# Nanobody variants against a cyanobacterial anti-sigma factor antagonist

The target is an anti-sigma factor antagonist from Cyanobacteriota, possibly a single domain of it. Its site is mostly helical and mixes hydrophobic, polar and charged side chains.

Target sequence: MQLALKSPKITVIRPHGCLNAANALEFERDLTTALAQDDTSILQVDLAAVESLDSAALMALVSTLKLAGKLGRSLRLCSVSPALRIIFELTQLDEVFEILESEATATA

Starting nanobody (VHH): QLQLVESGGGLVQAGGSMRLSCAASGTGGILQMGWHRQAPGKQRELVAKIVFKKITYDDSVKGRFTISRDNTKNTVYLQMNSLKVEDTAVYYCAAKVFENYGDWYWGQGTQVTVSS

Modelled complex:
Amino acid sequence: MQLALKSPKITVIRPHGCLNAANALEFERDLTTALAQDDTSILQVDLAAVESLDSAALMALVSTLKLAGKLGRSLRLCSVSPALRIIFELTQLDEVFEILESEATATA
Amino acid sequence: QLQLVESGGGLVQAGGSMRLSCAASGTGGILQMGWHRQAPGKQRELVAKIVFKKITYDDSVKGRFTISRDNTKNTVYLQMNSLKVEDTAVYYCAAKVFENYGDWYWGQGTQVTVSS
Repeated sequence: MQLALKSPKITVIRPHGCLNAANALEFERDLTTALAQDDTSILQVDLAAVESLDSAALMALVSTLKLAGKLGRSLRLCSVSPALRIIFELTQLDEVFEILESEATATA
Repeated sequence: QLQLVESGGGLVQAGGSMRLSCAASGTGGILQMGWHRQAPGKQRELVAKIVFKKITYDDSVKGRFTISRDNTKNTVYLQMNSLKVEDTAVYYCAAKVFENYGDWYWGQGTQVTVSS
């Protein structure tokens, strides 16, 4: 009898605008609250409406990834624009985050 | 400002082992740390890096070299086993920080010489 498999529950967060030091604490709180919901197994962050990410916003994403590991949950990104892709490549966080290559695959 | 100080290089016989250390001092959230090397007449190339918890090795050193990090001391290590003459190079510690991820910080380098 095998009882280990469940369908994952995906929670989607869609931040917007310029994510920087002025709003990074709120951004991190929104991410970690969504990740910590009892029925969340995957937090998906949809970056379609994000115009820019600075170092504080990147640190918020990394902090959320650390928490996901502690909770045994997953974090993934989607809708990463070419401009944001450059930031992930320069930091080499594109090798760390799971980035969905199609914006149409996001589901709630 | 970040400063990197390497130690541990020197001369070793083929088949031997050596451990390099790199201590980072200064400020900032370290985004990645790692080791690159430059053999005579060659371009500087990646050996191993740590980005968050993800470790990457150049294919030529997989299974022989191990990178590790002590986050409490901002120190990265490279354990080099089963050394070959072709591992002879200057080894450079390298790092990036979140606040200036467009630039690399480099140590001054430490020579590793593997004799046959």

All structures here are modelled, and every effect on binding comes from calculation rather than experiment. Residues are numbered sequentially along each chain, not by an antibody scheme. Each replacement is made in the current lead, initially the starting nanobody, and compared with it.

## Round 1

Q: What does V51W in CDR2 do?

A: Predicted binding is much weaker. Valine rests against target Q92 and V96, whereas the tryptophan variant has no reliable placement. The large ring probably lacks room.

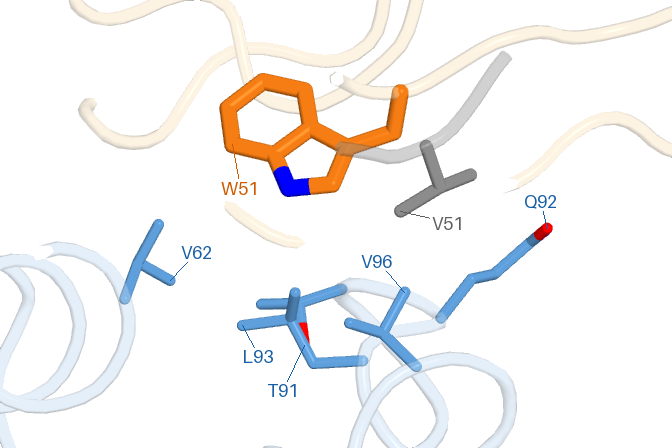
V51W laid onto the earlier pose, with the old side chain gray, the new one orange, and target V62, T91, Q92, L93 and V96 blue. Throughout, dashed lines are the polar contacts of just the one model drawn; the text counts only contacts that most of the models share.

## Round 2

Q: How does V51Y fare?

A: It also gives much weaker predicted binding. Valine's fit against target Q92 and V96 gives way to an uncertain pose, again suggesting too much bulk.

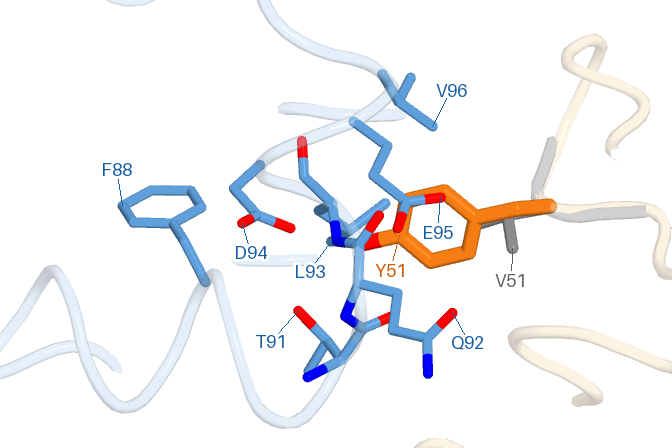
V51Y laid onto the earlier pose, near target Q92, E95 and V96.

## Round 3

Q: What follows from G29N in CDR1?

A: Predicted binding becomes much stronger, making this the current lead. Glycine has no lasting target contact, while asparagine lies against target M59. The added side chain plausibly extends the interface.

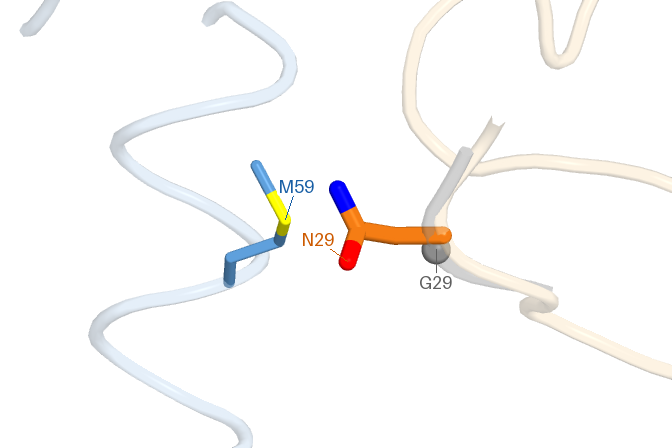
G29N beside target M59.

## Round 4

Q: What is the effect of F52D in CDR2?

A: Predicted binding is far weaker. Phenylalanine covers target V62, L65, K66 and V96; with aspartate, no dependable pose emerges. Burying a charge on this largely hydrophobic patch is probably costly.

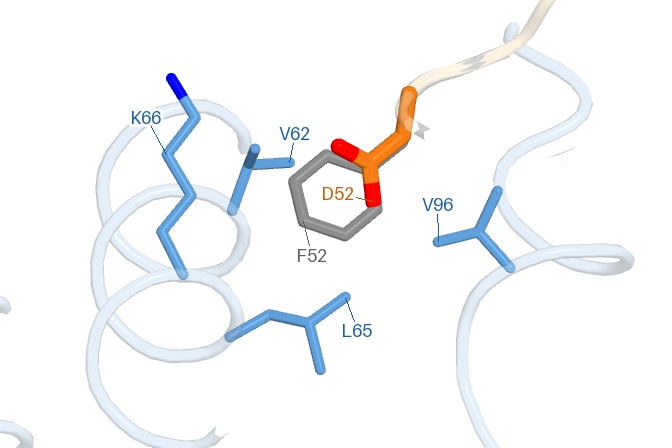
F52D laid onto the earlier pose, with target V62, L65, K66 and V96.

## Round 5

Q: How does Y101R in CDR3 compare?

A: Much weaker binding is predicted. Tyrosine nestles among target L58, I87, L90 and T91, but the arginine variant cannot be placed reliably. A flexible, charged chain seems a poor substitute for the ring.

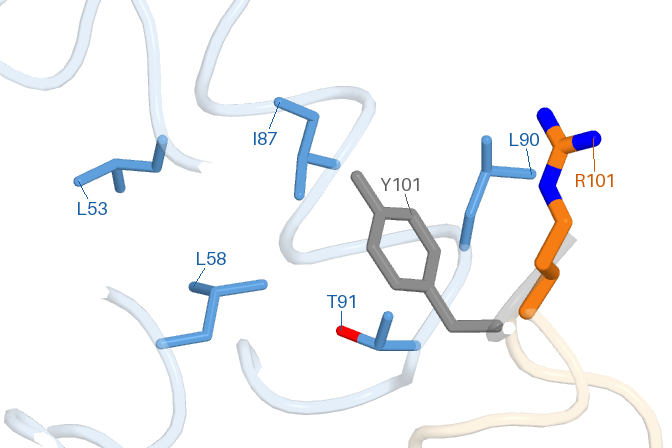
Y101R among target L53, L58, I87, L90 and T91.

## Round 6

Q: What happens with N29T in CDR1?

A: Predicted binding turns much weaker. Threonine keeps the contact with target M59 and adds target K66, while binder K54 leaves target E95. Its branched shape may suit the loop less, though the contacts do not clearly explain the drop.

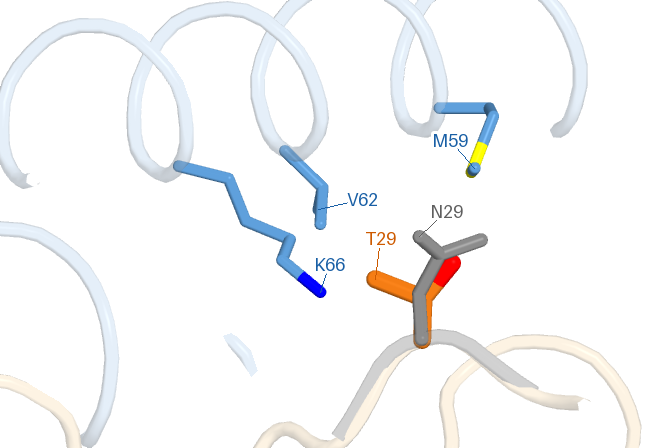
N29T, with the old binder laid onto the new pose, near target M59, V62 and K66.

## Round 7

Q: What does K49H in CDR2 change?

A: Predicted binding is about the same, and the current lead keeps lysine. Histidine only grazes target Q92, giving up lysine's hydrogen bond there and its salt bridge to target E95. Binder K54 also leaves E95. These contacts apparently add little, perhaps because water competes for them.

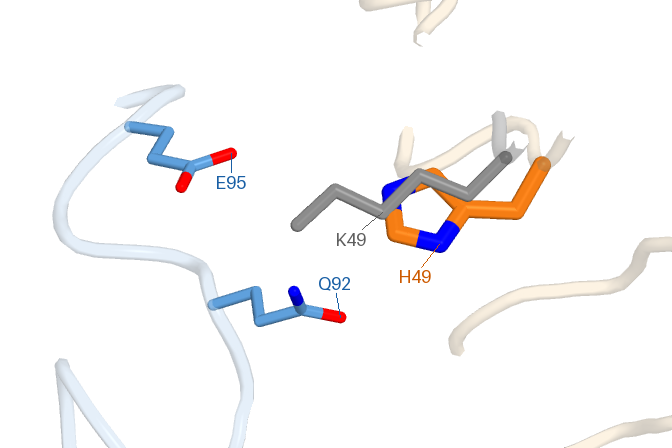
K49H beside target Q92 and E95.

## Round 8

Q: How does L31F in CDR1 fare?

A: The replacement makes predicted binding much weaker. Leucine fits against target T91 and L93, while phenylalanine leaves the pose uncertain. Its rigid ring may be too large.

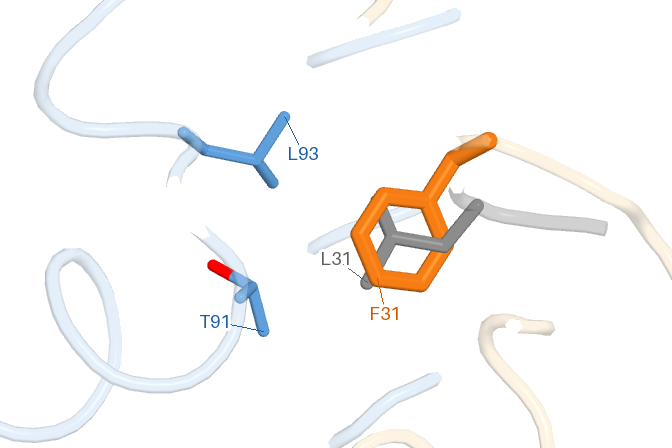
L31F beside target T91 and L93.

## Round 9

Q: What does F52V in CDR2 do?

A: Predicted binding is stronger, and this variant becomes the current lead. Valine retains target V62 and V96 while releasing L65 and K66. It stays hydrophobic, unlike aspartate, and may fit more easily than phenylalanine.

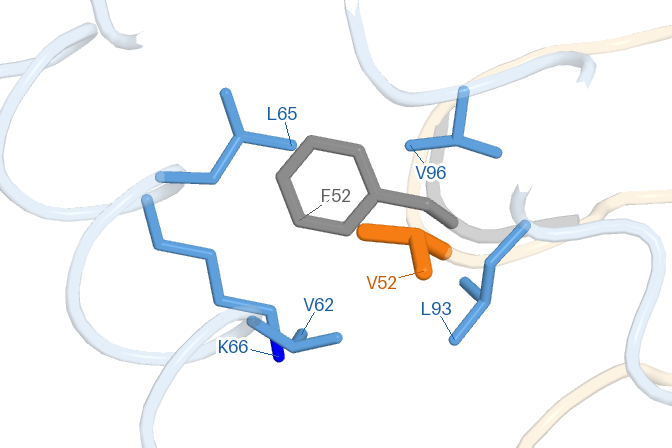
F52V with target V62, L65, K66, L93 and V96.

## Round 10

Q: What follows from L31S in CDR1?

A: Binding is predicted to be far weaker. Small, polar serine loses leucine's contacts with target T91 and L93 and forms no steady substitute. Together with L31F, this suggests a need for a medium-sized hydrophobic side chain.

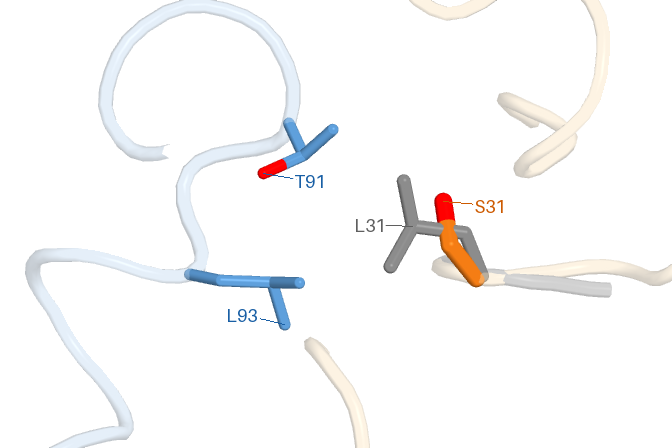
L31S near target T91 and L93.

## Round 11

Q: How does V51A in CDR2 compare?

A: Predicted binding is much weaker. No trustworthy pose remains, and alanine probably underfills the space valine occupies beside target Q92 and V96. Both smaller and larger side chains thus trail valine.

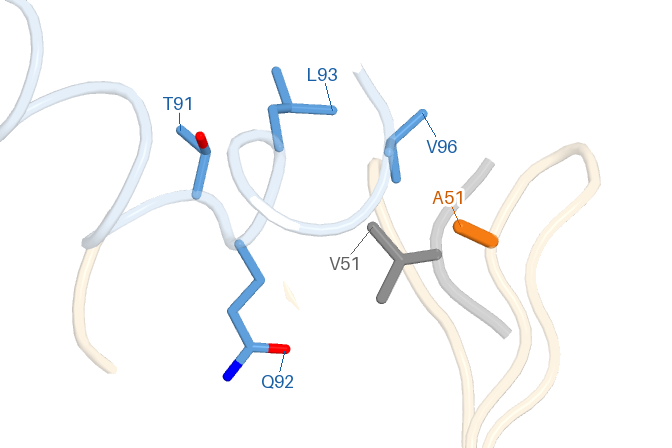
V51A laid onto the earlier pose, with target T91, Q92, L93 and V96.

## Round 12

Q: What is the effect of K96V in CDR3?

A: Much weaker predicted binding results. Lysine donates a hydrogen bond to the backbone of target L90, which valine's side chain cannot do. Binder Q32 also loses its hydrogen bond to target Q92, and binder K49 its salt bridge to target E95, suggesting a wider disturbance.

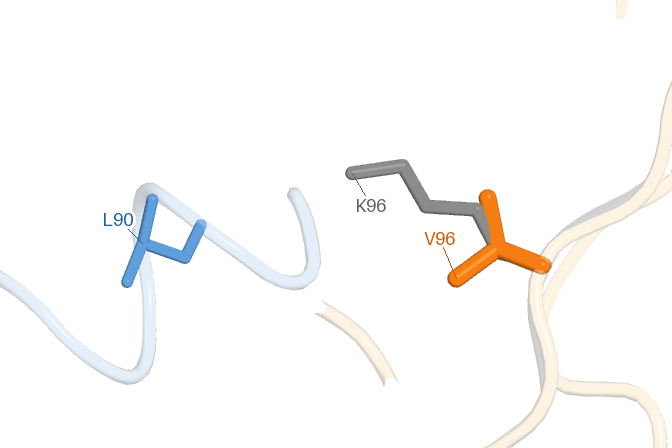
K96V near target L90.

## Round 13

Q: What happens with E99D in CDR3?

A: Predicted binding is weaker. Glutamate only brushes target S55 and M59, whereas the shorter aspartate forms a hydrogen bond to S55. These contacts do not explain the decline.

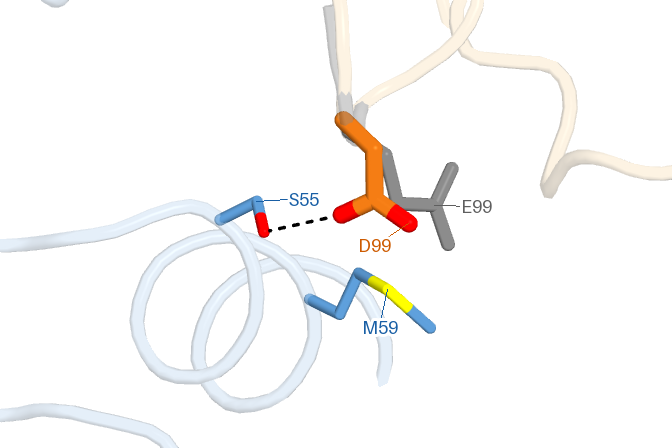
E99D beside target S55 and M59.

## Round 14

Q: How does Y101H in CDR3 fare?

A: Weaker binding is predicted. In the current lead, tyrosine meets target L58, L90 and T91; histidine loses L90. The smaller, more polar ring seems to preserve part of the packing, which may be why it costs less than arginine.

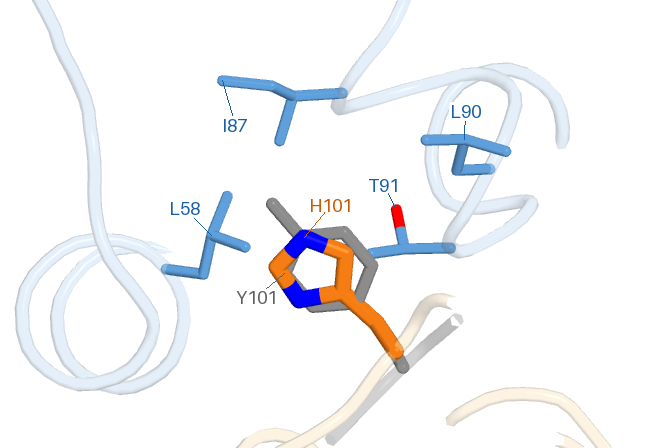
Y101H among target L58, I87, L90 and T91.

## Round 15

Q: What does E99S in CDR3 do?

A: It leaves predicted binding much weaker. Serine keeps a faint contact with target S55 but loses M59, while binder V52 gains target K66 and binder Y101 gains target S55. Since aspartate costs less, negative charge may matter in a way the contacts do not show.

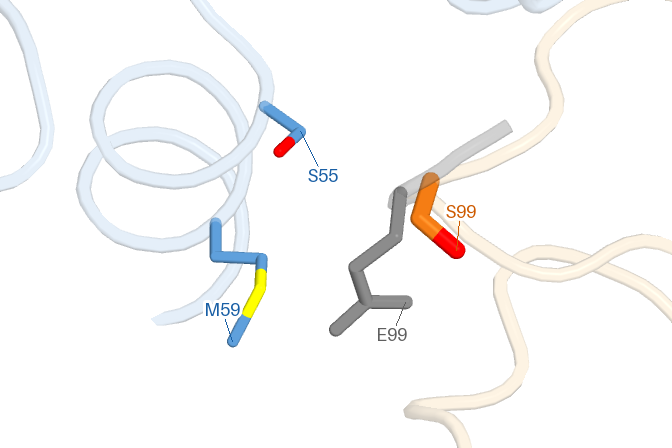
E99S beside target S55 and M59.

## Round 16

Q: How does V51W fare now that the current lead carries G29N/F52V?

A: Once again, predicted binding is much weaker. Valine's packing against target Q92 and V96 is exchanged for an unreliable pose. A smaller neighbor at binder position 52 apparently does not make room for tryptophan.

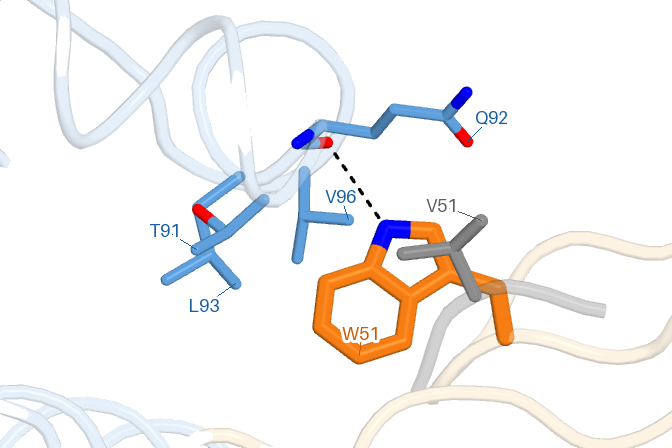
V51W with target T91, Q92, L93 and V96.

## Round 17

Q: What follows from K53E in CDR2?

A: Predicted binding grows stronger, and the replacement is kept. Lysine has no steady target contact, whereas glutamate settles against target K66; binder V51 meanwhile loses target Q92. Reversing the charge probably suits the positive K66, although no salt bridge is modelled.

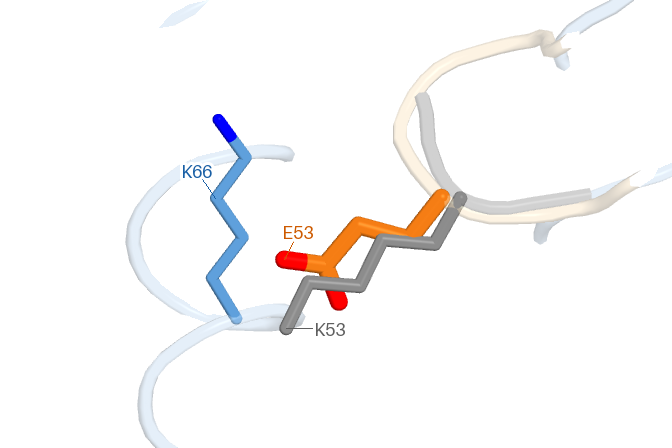
K53E beside target K66.

## The resulting design

The best design overall carries G29N/F52V/K53E. Its modelled interface is confident, and its predicted binding is much stronger than that of the start.

Final sequence: QLQLVESGGGLVQAGGSMRLSCAASGTGNILQMGWHRQAPGKQRELVAKIVVEKITYDDSVKGRFTISRDNTKNTVYLQMNSLKVEDTAVYYCAAKVFENYGDWYWGQGTQVTVSS

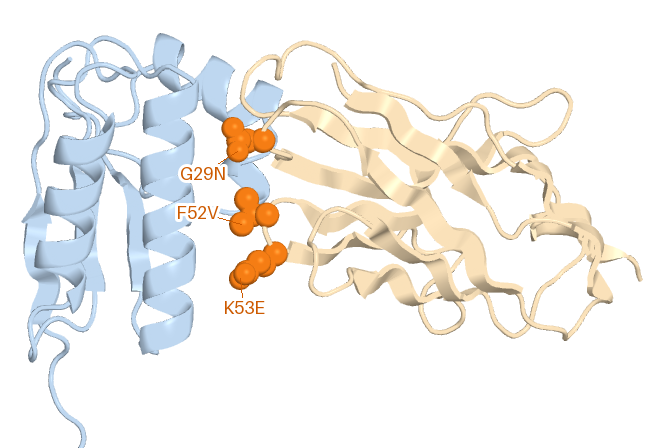
The final complex, with the target pale blue, the binder pale orange and the G29N/F52V/K53E side chains as orange spheres.

## What this target wants from a binder

The predictions favor a hydrophobic center with closely matched sizes: binder L31 against target T91 and L93, binder V51 against target V96, and binder V52 against target V62 and V96. In CDR3, they favor tyrosine at 101, covering target L58, I87, L90 and T91. Binder F98 lies against target L58, M59 and V62, though no replacement tests it.

Around that center, they favor binder N29 beside target M59 and binder E53 beside target K66. Binder K96 and E99 are also preferred, although neither is among the final model's main contacts. Binder position 49 tolerates histidine despite losing its salt bridge.

On the binder, the predictions argue against aromatic bulk or very small side chains at 31 and 51, aspartate at 52, arginine or histidine at 101, threonine at 29, and shortening 96 or 99. Fit appears to matter more than added contacts, since even a new hydrogen bond can accompany weaker predicted binding.